Interviewer: A histidine sits on a helix of the target, next to a β-strand. The target is an SRPBCC family protein from an unclassified Sagittula, possibly just one domain of it, and the binder is a 68-residue minibinder.

The target sequence: MTLTIRKSVMLSASKDTVWDHLTRAELLGKWFNPARADLSEGQPYELYNAANDNTLCWGTVEKLSPKDHMRWSFTVSPLNGTMTTVTWDLETVPGGTQLSLVHSGLPEGAEDFAVVLGFDKGWHEFMGRLHEIDKMGLPTPCHELT

The starting binder: QRRNGRVSMRFYRDDRGYYSLVVEYFARDTIVFKSRLEIDPETLAKLTPEQRRALFRLYPEYYRERLQ

Predicted starting complex, target first:
């Protein structure tokens, strides 16, 4: 038996801009946590705390359909190697982009319940931050060095 | 101007007996953020009173602050 977390947020930015904020290492850091490298299909990823360089969460980018869909395996230290699944979906809608998250495969043991609530609170906080930044205009990535 | 958002919170059981805690934040009449936590009956039954209270307290305060 599993708990499932589902979130969706309406953003005014285009799918291209939203996608960059899910896959570009530094743009992830604008709302979530920066990645150590841009995310690419089939590769491991790590999101980290820039203030102390500690890795916060990690896994593998299991599927990546540009500008539409991404699936991560996902874990954190308190899960002791147990992997969960995070799925991102983007849909063009009137006025912008609907960004949807599904976090599944969550542990059911009483000892992990605080971690599960932490995931739910964290997704709420971070996706809410993305929504707030979007209302001020999400940055469009410049060409690499400009 | 900062405005407290309208937030609805619902807890319901669907036709298959699964529980959903749903929180929706509105700007005017449009849902701009939706959160849903699906909980099977056996998992919900295993929660202590403190865990159940934490589950239901989490959303309204935080959503009102963040989604203005």

How do they meet?

Designer: The binder's fourth strand pairs with target residues Thr4 to Met10, while its second helix lies against the target helix carrying Phe113, Asp120 and that histidine, His124. Every structure and outcome here is a computed prediction, with nothing measured in an assay. Each candidate is compared with the reference, the best design so far.

Interviewer: What does S35A+E38P+L58M do?

Designer: It ranks far lower, with no reliable binding pose. In the starting design, binder Ser35 hydrogen-bonds to target Lys7, and binder Glu38 pairs its backbone with target Thr4. Alanine lacks the hydroxyl and proline lacks the backbone NH, so either could be responsible.

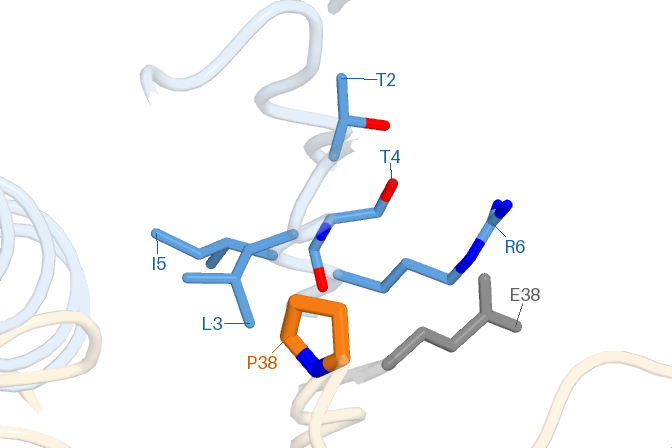
E38P laid onto the earlier pose near target Thr4 and Arg6, with the old side chain gray, the new one orange and target residues blue. Only one of the repeated predictions is pictured each time, with dashes for its possible hydrogen bonds; the text goes by what most predictions agree on, which may be fewer bonds.

Interviewer: And S35P+I39L+A54S+Y62W?

Designer: Predicted binding is much weaker, and no convincing complex forms. Proline in mid-strand probably disturbs the pairing, but the binder's Ile39, against target Leu3, and Tyr62, against target His124, change too.

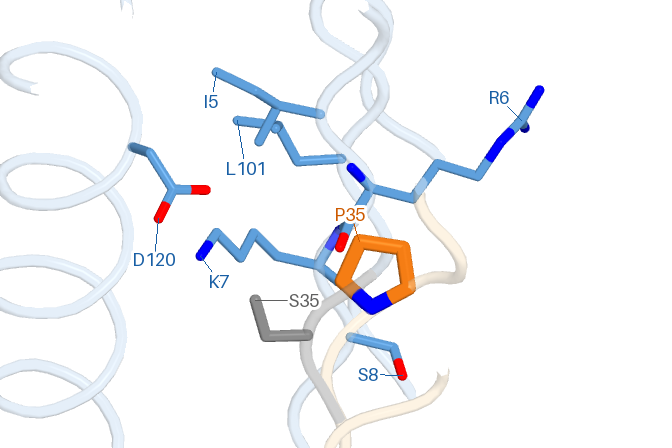
S35P overlaid on the earlier pose, near target Arg6, Lys7 and Ser8.

Interviewer: What about F33Y+L37Q+L58K?

Designer: That is expected to hurt badly. Binder Phe33 rests against target Val9 and His124, and binder Leu37 against target Ile5. With no trustworthy pose, I can only infer that this much added polarity suits the interface poorly.

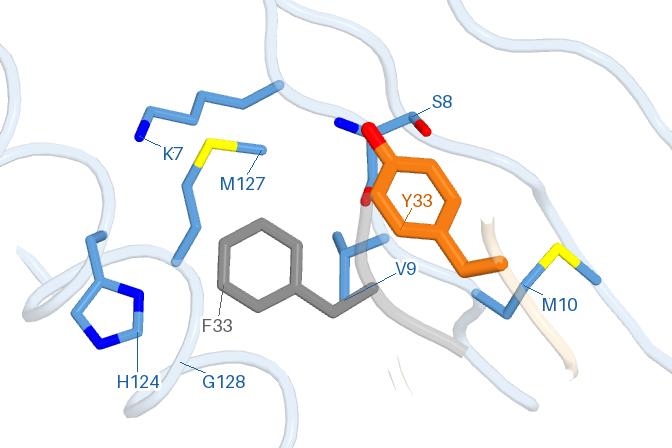
F33Y placed on the earlier pose, near target Val9, His124 and Met127.

Interviewer: How does A27E+E38M fare?

Designer: It ranks higher and becomes the reference. Binder Ala27 has no steady partner, whereas glutamate reaches target Lys135 to form a salt bridge. Met38 gives up the salt bridge to target Arg6 but keeps the backbone bond to Thr4. The new charge pair may outweigh the old, though the substitutions aren't separated.

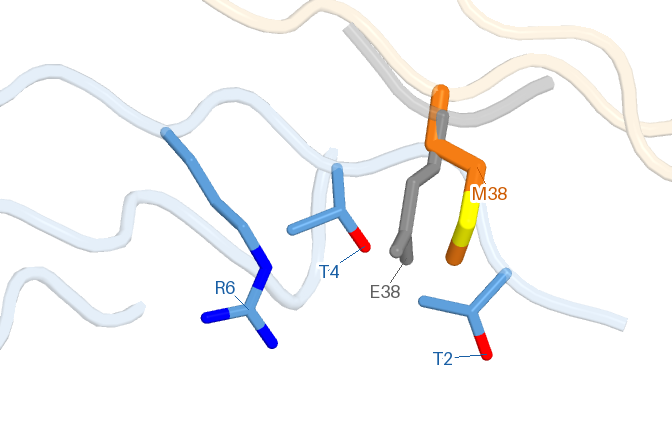
E38M beside target Thr2, Thr4 and Arg6.

Interviewer: Then L37P+M38Q+L47M?

Designer: It is predicted to bind far more weakly, and the pose becomes uncertain. Binder Leu37 only grazes the target in the reference, but it adjoins the backbone bond from Met38 to target Thr4. Proline plausibly distorts that stretch.

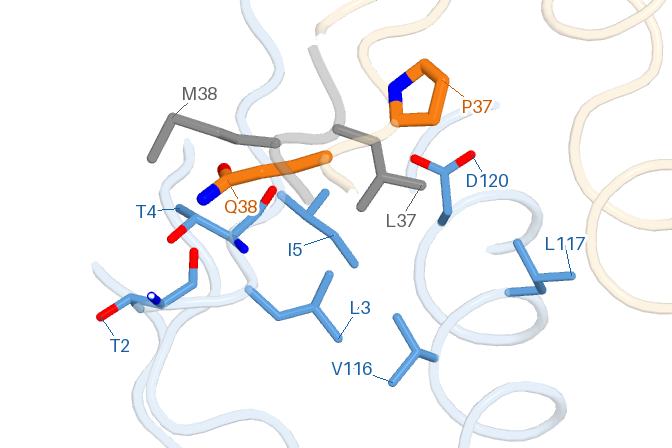
M38Q and L37P superimposed on the earlier pose, near target Leu3, Thr4 and Ile5.

Interviewer: Where does V32F+F33K+L55V+R57Y land?

Designer: It ranks far lower, without a dependable pose. Binder Val32 lies against target Met10 and His131, Phe33 against Val9 and Met127, and Leu55 against Phe113. Added bulk, a partly buried charge or a shorter side chain could each spoil that packing.

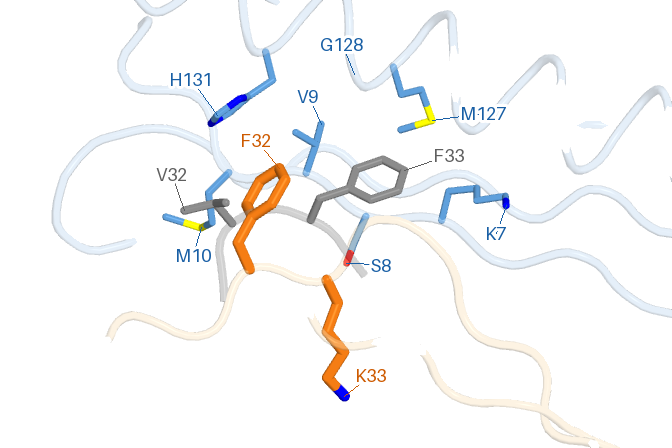
F33K and V32F laid onto the earlier pose, near target Val9, Met10 and His131.

Interviewer: What happens with I31F+K46I?

Designer: Predicted binding is weaker. Binder Phe31 now presses on target Met10, and Ile46 on target Ala110, where the old side chains hardly reach. The added contacts don't explain the decline.

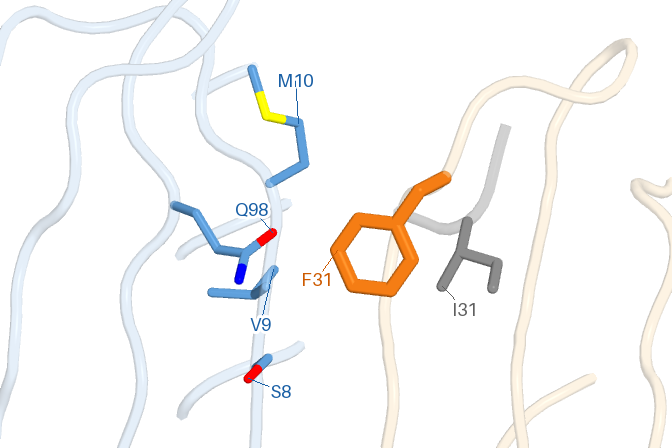
I31F near target Ser8, Val9 and Met10.

Interviewer: And F33M+K34L+L37Y+L55I?

Designer: It ranks much lower, with no credible pose. Three substitutions fall on the pairing strand, including binder Lys34, whose backbone bonds to target Ser8. Losing the ring at 33 or adding one at 37 may upset the fit, but neither is isolated.

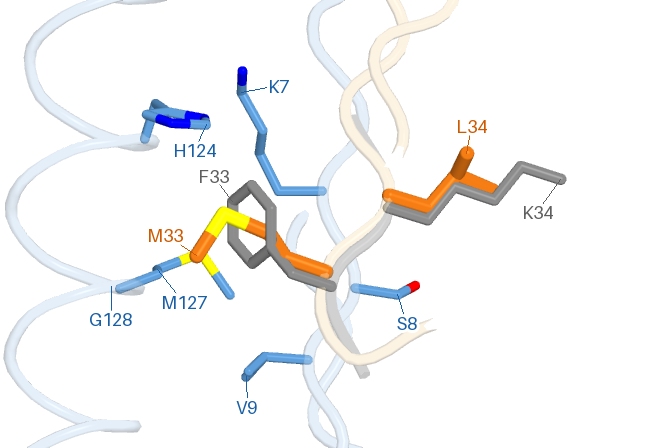
F33M and K34L near target Ser8, Val9 and His124.

Interviewer: What of Q1N+E27F+L47F?

Designer: The set is expected to hurt. Binder Phe47 contacts target Phe113 just as leucine does, and position 1 stays clear of the target. Phe27 loses the salt bridge to target Lys135, a possible cause, although new contacts appear elsewhere, including a salt bridge from binder Lys46 to target Glu108.

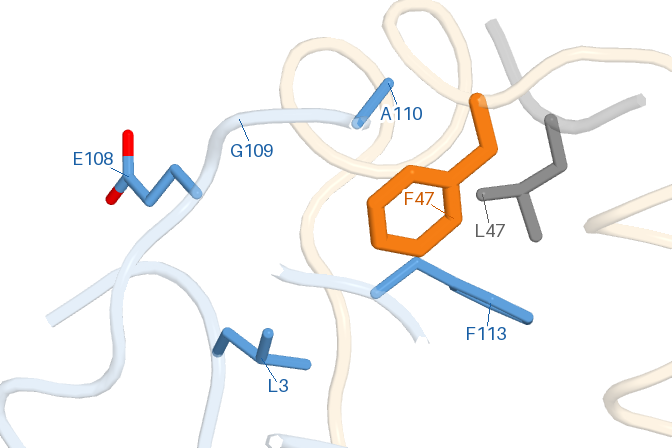
L47F near target Ala110 and Phe113.

Interviewer: How about R2W+E27Q+F33H+E65L?

Designer: This is predicted to bind much more tightly, and it becomes the reference. Binder His33 keeps phenylalanine's contacts with target Val9 and His124, though not with Ser8 or Met127, and binder Ser35 gains a hydrogen bond to His124. A smaller, polar ring may suit the target histidine better. Binder Trp2 and Leu65 make no lasting contact, yet could matter through the fold. Gln27 loses the salt bridge, so that bridge appears dispensable.

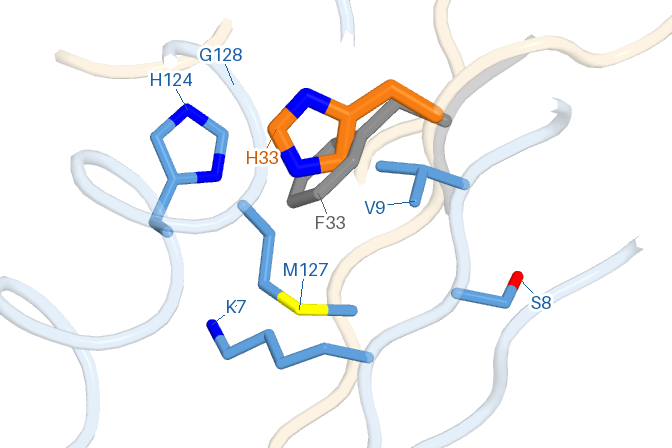
F33H near target Val9, His124 and Met127.

Interviewer: What comes of H33N+L47Y+A54I+L67A?

Designer: It ranks lower. Binder Tyr47 and Ile54 add packing around target Phe113, but Asn33 no longer reaches target His124, and Ala67 loses target His131. Hydrogen bonds from binder Tyr25 and Ser35 to His124 vanish too. The losses around these histidines seem to outweigh the gains.

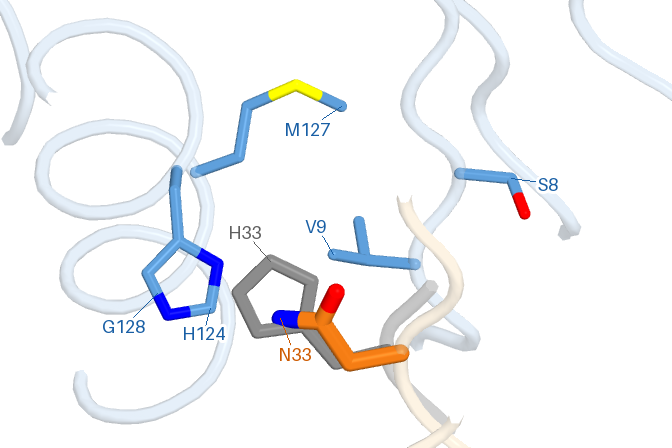
H33N near target Val9 and His124.

Interviewer: And S35Q+L67A?

Designer: Predicted binding is far weaker, with no settled pose. Binder Ser35 bonds to both Lys7 and His124 of the target, and glutamine may be too long for that space. The previous candidate keeps a pose despite L67A, which casts suspicion on S35Q.

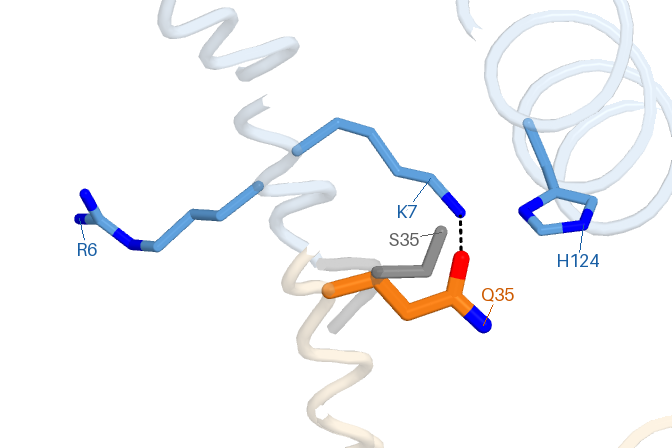
S35Q near target Arg6, Lys7 and His124.

Interviewer: What does Y18P+L55R give?

Designer: It is expected to hurt greatly, and no reliable complex emerges. Binder Tyr18 contacts target Met1, and binder Leu55 rests on target Phe113. Proline could damage the binder's third strand, while arginine brings charge to a hydrophobic contact.

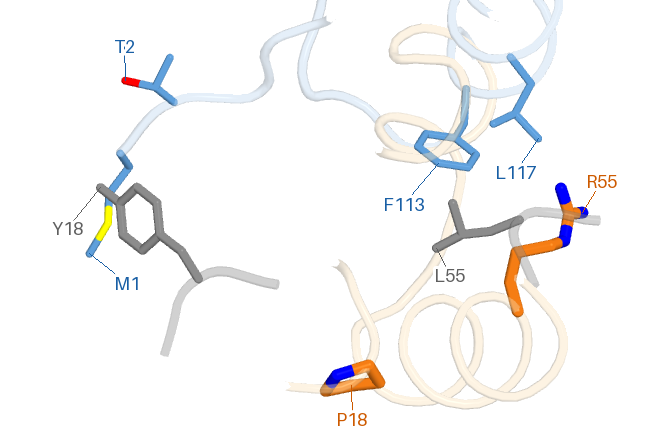
L55R and Y18P overlaid on the earlier pose, near target Met1, Phe113 and Leu117.

Interviewer: How does L47I+Y62W compare?

Designer: It ranks far lower. Binder Ile47 still touches target Phe113 and adds Ala110. Trp62 covers the same residues as tyrosine but loses the hydrogen bonds to target Asp120 and the backbone of Lys121. The missing hydroxyl is a likely cause, though contacts with target Met1 and Met10 also disappear.

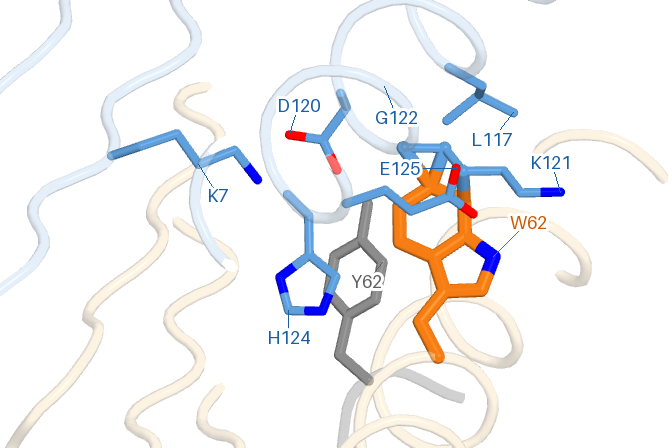
Y62W near target Asp120, Lys121 and His124.

Interviewer: And Q27E+K34E+P60Q?

Designer: Predicted binding is stronger, making this the reference. Binder Glu27 restores the salt bridge to target Lys135, and Glu34 keeps the backbone bond to Ser8. Binder Asp40 extends the pairing to target Thr2, while Tyr18 lets go of Met1 and Gln60 has no steady partner. Added negative charge may suit the target strand's Arg6 and Lys7, but the credit can't be divided.

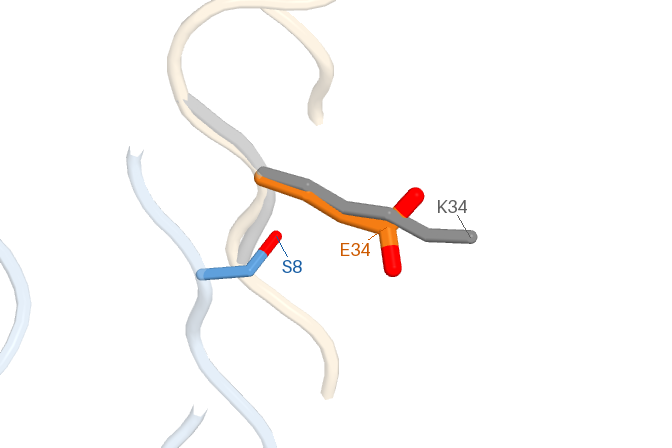
K34E beside target Ser8.

Interviewer: What about V32A+H33Q+T43V?

Designer: It ranks about the same, so the reference stays. Binder Ala32 keeps its backbone bond to target Met10 but loses its packing there and on His131. Gln33 trades packing for a hydrogen bond to the backbone of target His124, and Val43 meets target Glu108. Gains and losses may cancel.

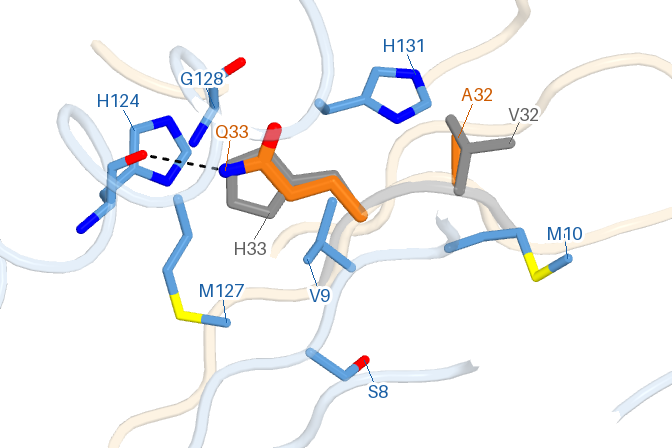
H33Q and V32A near target Met10, His124 and His131.

Interviewer: Which design is best overall?

Designer: The one carrying R2W+A27E+F33H+K34E+E38M+P60Q+E65L. It ranks far higher than the start, with a confidently predicted interface.

Its sequence: QWRNGRVSMRFYRDDRGYYSLVVEYFERDTIVHESRLMIDPETLAKLTPEQRRALFRLYQEYYRLRLQ

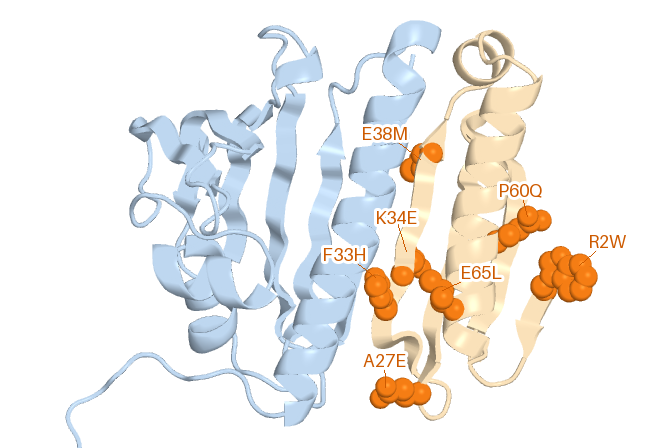
The whole final complex, with the target pale blue, the binder pale orange and side chains that differ from the start as orange spheres.

Interviewer: So what does this target want from a binder?

Designer: The predictions favor an unbroken strand, with binder positions 32, 34, 36, 38 and 40 pairing with target Met10, Ser8, Arg6, Thr4 and Thr2. Around target His124 they favor a small hydrogen-bonding serine at binder position 35, histidine or perhaps glutamine at 33, and tyrosine at 25. Binder Tyr59 and Tyr62 supply hydroxyls for target Asp120, while leucines at 47, 55 and 58 cover the patch around Phe113 and Leu117. Glutamate at 27 suits target Lys135 without being essential.

The predictions argue against proline in the strands, replacing Ser35, tryptophan at 62, charge on the hydrophobic leucines, and bulk added merely for more contact. Since the substitutions all come in groups, each of those warnings is an inference.